Single mutations in a minibinder against a Paraglaciecola S24 family peptidase

The binder covers a surface of β-strands and adjoining loops, bearing both nonpolar and charged side chains, on an S24 family peptidase from Paraglaciecola. All structures and binding effects described here are computed rather than measured.

Target sequence: MFKVKIHRVVGHSMHPTLMNNDYVICGIWPGFAARNGCLVVVSHPQLHTIVKRVENIDCSGRLRLSGDSDSSISSDDIGWVERKYIVGRVIFCISA

Starting minibinder (94 residues): HNKDYAKELDDERMINFMREAVKPFGVTLSDQTYLNLGRAWDAFMNKHRKKILAMPSVNAAITRLFEIAAKIGKEKPGLSVDEVLALLETELFN

Predicted structure:
């Protein structure tokens, strides 16, 4: 129902905000709405689990996501993400 | 690349997570102590997640939990998971 999950960051797509091997603690609960600028963990149908920043939210509640690094997959290649695929909002980062 | 979820809690991942989480507080503990702290922390979050998420600063609450865990591990390394959980509850919610 309401959960807090811990994820290890793999890769560099959120550099310098999140570093490879950092841990993130994310909150997951029903009815939570992401906000522009927050970080989310998403269970993407093709990309699997990714962590990205919310750049925009459309009128149906779908998220446009981006990585903070220039090396990140583009927002267009991620595609608009439905809210049901949000694992949680990042609430804390622990540097490894 | 983007796999590895810490909630698949084998002992090694729990130990490593807690070691990193309490490192800023200047403690180095035994692996068994890290494991007991990690298990208690996980139980605490599962039990109290609504209270934590409703707090004015979730980041401050999480940081305080790791600070309390570090103190427990340094001063009372022999406590059971349930005893650590009770102390986390007392120190955070009093």
């Amino acid at each position: 129902m309401f959960k807090v999950k811990i994820h290890r960051v793999v890769g560099h797509s959120m550099h310098p905000t999140l570093m490879n091997n950092d841990y993130v603690i994310c909150g997951i609960w029903p009815g939570f709405a992401a906000r522009n600028g927050c970080l989310v963990v998403v269970s993407h149908p093709q990309l699997h689990t990714i962590v990205k920043r919310v750049e925009n939210i459309d009128c149906s509640g779908r998220l446009r996501l981006s990585g903070d690094s220039d090396s990140s997959i583009s927002s267009d290649d991620i595609g608009w993400v439905e809210r049901k695929y949000i694992v949680g909002r990042v609430i804390f980062c622990i540097s490894a | 690349h983007n796999k590895d979820y810490a909630k698949e809690l084998d002992d090694e991942r729990m130990i490593n997570f807690m070691r990193e989480a309490v490192k800023p507080f200047g403690v180095t503990l035994s692996d068994q102590t890290y494991l007991n702290l990690g298990r208690a922390w996980d139980a605490f979050m599962n039990k109290h997640r609504k209270k934590i998420l409703a707090m004015p600063s979730v980041n401050a609450a999480i940081t305080r939990l790791f600070e309390i865990a570090a103190k427990i591990g340094k001063e009372k390394p022999g406590l059971s998971v349930d005893e650590v959980l009770a102390l986390l509850e007392t120190e955070l919610f009093n």

Variant 1. R49F replaces an arginine in helix 2 of the starting design, whose placement on the target is too uncertain to assign contacts. Predicted binding is far stronger, and the variant becomes the current lead. F49 rests against target F2, K3, V4, G27, W29 and I91, a largely nonpolar patch that probably suits an aromatic ring better than a charge.

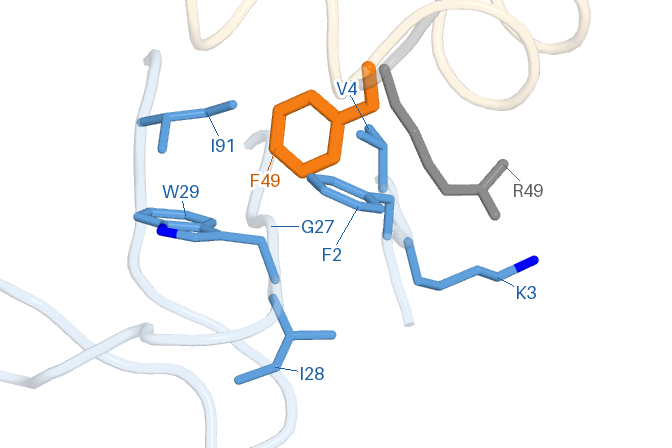
R49F beside target F2, V4, W29 and I91, with the old side chain gray, the new one orange and target residues blue. The close-ups each come from a single predicted structure, whose polar contacts are dashed; the description keeps to bonds found in a majority of the models.

Variant 2. E20K reverses the charge of a helix 1 residue lying against target A96. The mutation is predicted to be neutral and is not kept. K20 contacts target Y23 and hydrogen-bonds to the backbone of target N21, apparently an even trade.

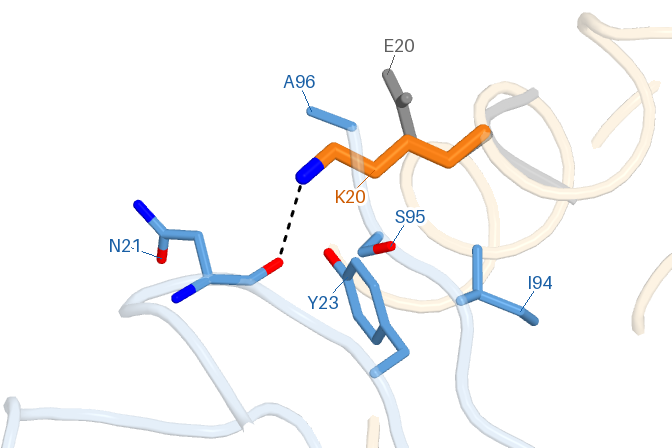
E20K with target N21, Y23 and A96.

Variant 3. K3E alters a binder loop lysine that grazes target V10. It scores level with the current lead, which stands. E3 has no lasting contact, suggesting that this position contributes little.

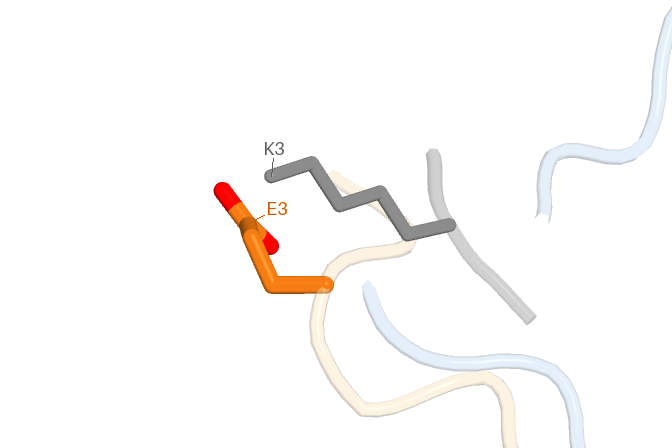
K3E, with the old binder superimposed on the new pose and no target residue near enough to show.

Variant 4. F66M replaces a helix 3 phenylalanine nestled against target I25, F92 and I94. Predicted affinity falls, so F66 stays. Methionine only brushes I25 and I94 and loses F92, probably because its narrow, flexible chain covers this hydrophobic surface less fully than a ring.

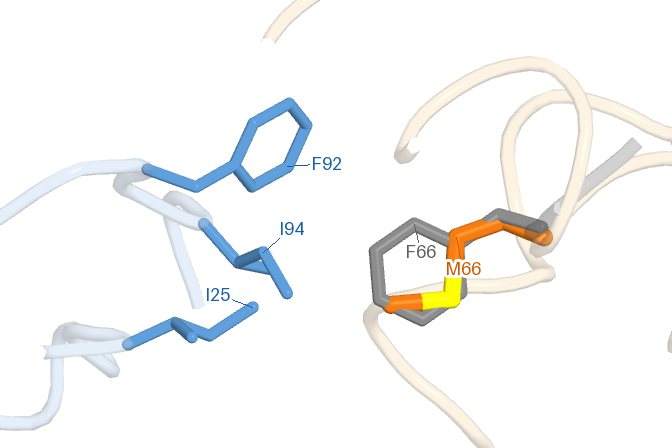
F66M with target I25, F92 and I94.

Variant 5. N46R changes a helix 2 asparagine that touches target V4 and hydrogen-bonds to its backbone. The result is a large predicted loss, and N46 is retained. R46 finds no stable partner, while binder Y5 leaves target V10 and binder R13 moves away from target R8. Arginine is probably too long to reproduce the amide's backbone bond.

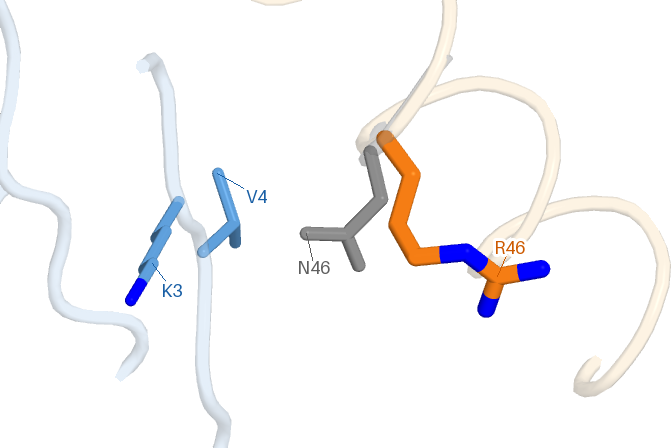
N46R with target K3 and V4.

Variant 6. D4R reverses a binder loop charge in light contact with target V9, V10, T49, I50 and V51. Predicted binding is essentially unchanged, and D4 remains. R4 makes no persistent contact. Elsewhere, binder V58 settles against target I91 and binder Y5 loses target V10, shifts that may offset each other.

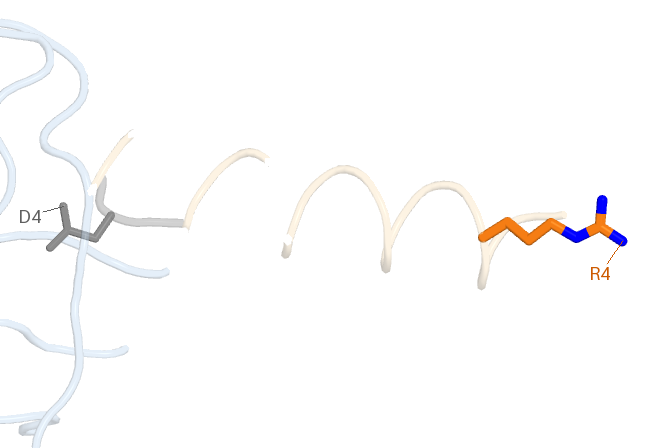
D4R, with the old binder overlaid on the new pose and no target residue within drawing range.

Variant 7. V58S puts a small polar residue in helix 3, where valine skims target I91. This is predicted to be neutral and is not adopted. Serine gives up the contact, which seems to have been marginal.

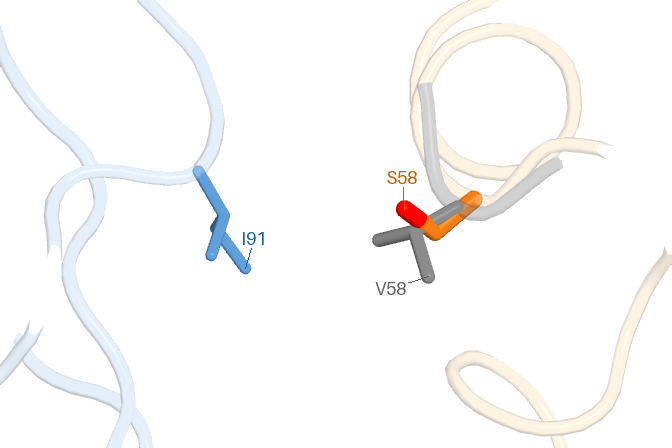
V58S with target I91.

Variant 8. F17W enlarges a helix 1 ring that contacts target I6, Y23, I25 and I94. The variant scores about the same as the current lead and is set aside. W17 keeps only I6 and Y23. Binder V58 gains packing with target I91 and binder N46 loses packing with target V4, so the rearrangements may roughly balance.

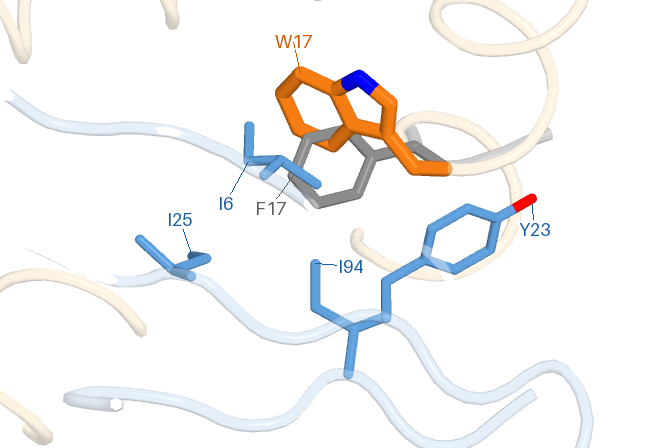
F17W with target I6, Y23, I25 and I94.

Variant 9. K50N shortens and neutralizes a helix 2 residue resting on target F2. Predicted affinity holds steady, and K50 stays. Asparagine also reaches F2, so this contact appears not to require a charge.

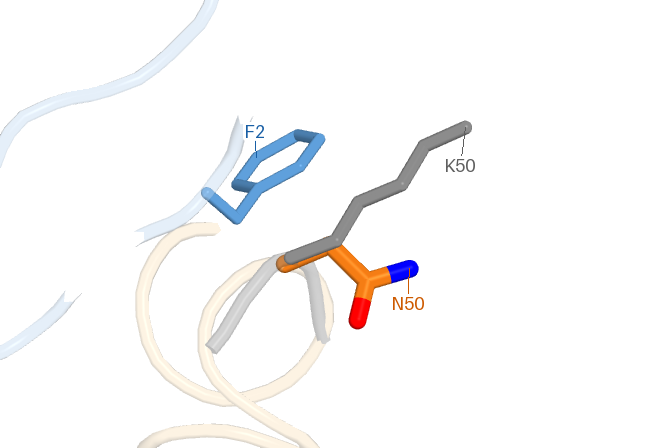
K50N with target F2.

Variant 10. L53M exchanges a helix 2 leucine that touches target F2 and W29. The variant scores below the current lead and is dropped. M53 keeps W29 and reaches target I91 but loses F2, suggesting that branched leucine fits the two aromatic rings better.

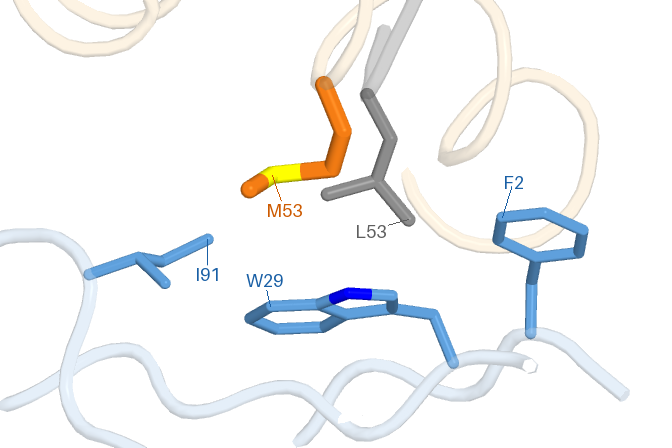
L53M with target F2, W29 and I91.

Variant 11. Y5G removes a side chain in the binder's strand that leans on target V10. Predicted binding is stronger, and Y5G joins R49F in the current lead. G5 forms a backbone-to-backbone hydrogen bond with V10, while binder K7 and E8 gain contacts with target V10 and H7, respectively. Removing the ring probably lets the strands approach closely enough to pair.

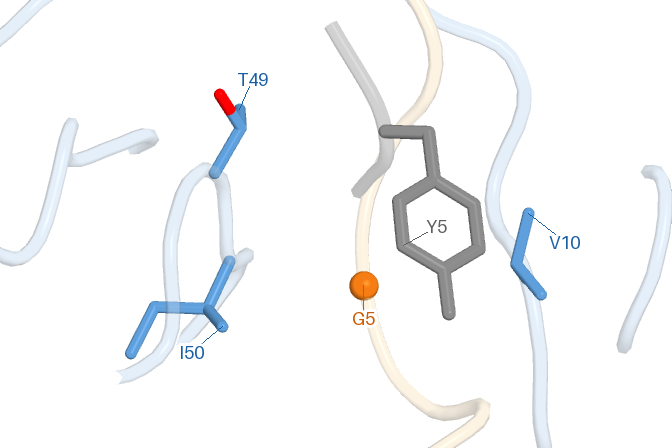
Y5G with target V10, T49 and I50, the old binder superimposed on the new pose.

Variant 12. E20S trims the helix 1 glutamate next to target A96. There is no clear predicted gain or loss, so E20 remains. S20 touches target Y23, and binder F17 gains a backbone hydrogen bond to that residue, without evident net benefit.

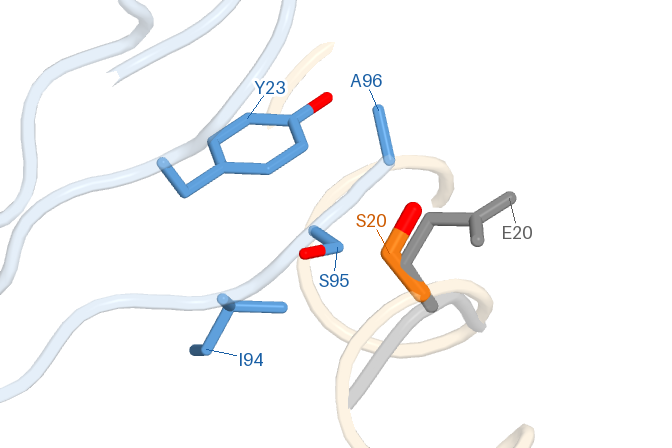
E20S with target Y23, I94 and A96.

Variant 13. L53F introduces a ring where the helix 2 leucine meets target F2 and W29. It is predicted to be deleterious and is not kept. F53 contacts only W29, and binder F49 loses target K3. As with methionine, the missing F2 contact is a likely cause.

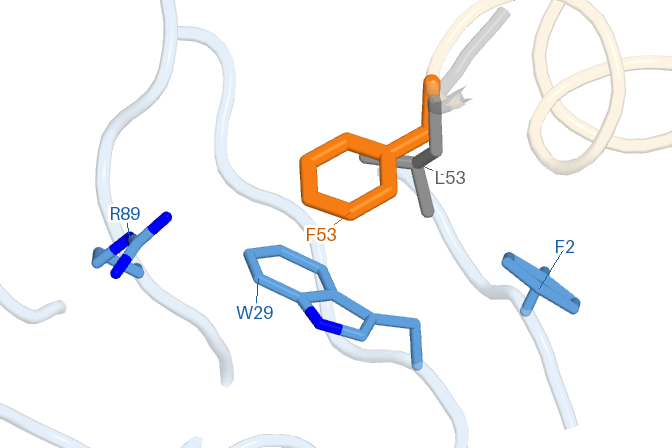
L53F with target F2, W29 and R89.

Variant 14. F17P places proline in helix 1, removing the ring that spans target I6, Y23, I25 and I94. Predicted affinity is about the same, leaving the current lead in place. P17 retains only Y23. Elsewhere, binder D4 hydrogen-bonds to the backbone of target S13, binder A6 and E8 reach target V51 and K5, respectively, and binder R13 withdraws from target R8. These shifts may compensate for the lost packing.

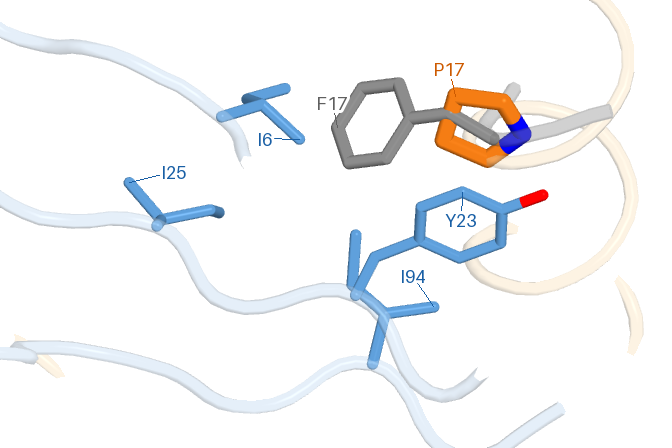
F17P with target I6, Y23, I25 and I94.

Variant 15. F49T substitutes a small polar residue for the helix 2 ring set among target F2, K3, V4, G27, W29 and I91. Predicted affinity falls sharply, and F49 is retained. Threonine reaches only F2 and V4, probably leaving much of the patch uncovered. Binder D4 trades its bond to the target H12 backbone for target S13 and K52, binder M14 gains target I6, and binder E8 loses target H7, a reshuffle that does not make up the deficit.

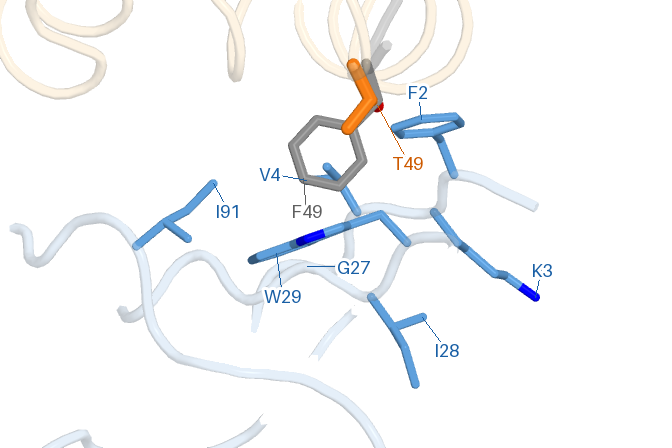
F49T with target F2, V4, W29 and I91.

Variant 16. F17L puts an aliphatic side chain in place of the helix 1 ring touching target I6, Y23, I25 and I94. Predicted binding is weaker, so F17 stays. Leucine loses only I25, and binder R13 comes to lie against target R8. Tryptophan and proline also lose I25 without penalty, so the contacts at position 17 do not explain this result.

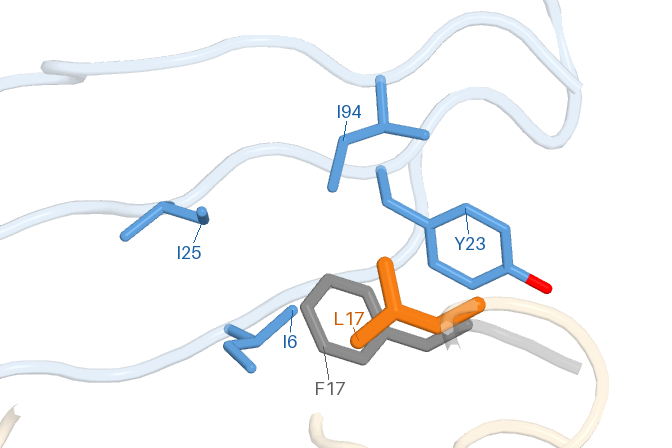
F17L with target I6, Y23, I25 and I94.

Variant 17. R13D reverses a positive charge in helix 1 that sits close to the likewise positive target R8. Predicted affinity rises, and the mutation is carried into the current lead. D13 forms a salt bridge with R8, probably turning repulsion into attraction. Binder D4 also gains a hydrogen bond to target S13 and a salt bridge to target K52, while binder L9 replaces E8 against target H7.

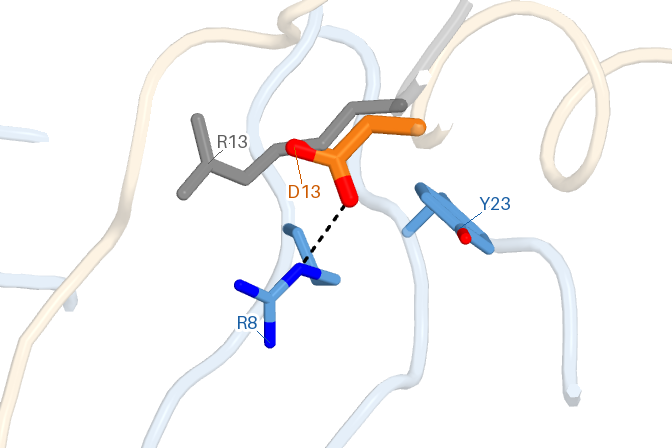
R13D with target R8 and Y23.

Variant 18. E20M makes the helix 1 residue beside target A96 nonpolar. The variant scores on a par with the current lead and is not adopted. M20 keeps the A96 contact, while binder D4 loses its side-chain bonds to target S13 and K52, which suggests that those bonds are not decisive.

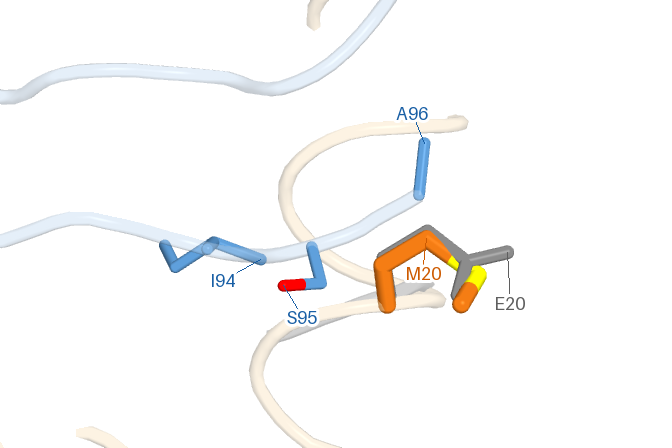
E20M with target I94, S95 and A96.

The best design is variant 17, which combines R49F, Y5G and R13D. It scores far above the starting design, and its interface is predicted with confidence.

Final sequence: HNKDGAKELDDEDMINFMREAVKPFGVTLSDQTYLNLGRAWDAFMNKHFKKILAMPSVNAAITRLFEIAAKIGKEKPGLSVDEVLALLETELFN

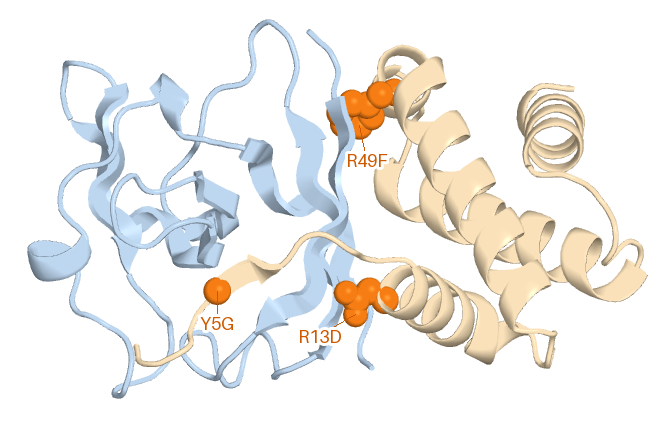
The final complex, with the target pale blue, the binder pale orange and the mutations Y5G, R13D and R49F as orange spheres.

The predictions favor a binder that covers the target's nonpolar patches with closely fitting side chains. Phenylalanine at binder position 49 matters greatly, spanning target F2, V4, W29 and I91 and scoring far above arginine or threonine. Binder L53 bridges target F2 and W29 better than methionine or phenylalanine, and binder F66 covers target I25, F92 and I94 better than methionine.

The favored polar features are an asparagine at binder position 46 to bond with the target V4 backbone, glycine rather than tyrosine at position 5 for strand pairing at target V10, and an acidic residue at position 13 opposite target R8. Arginine is best avoided at binder positions 13, 46 and 49. Position 17 is less clear-cut, accepting phenylalanine, tryptophan or proline but scoring lower with leucine. Binder positions 3, 4, 20, 50 and 58 tolerate the substitutions tried with little change in predicted binding.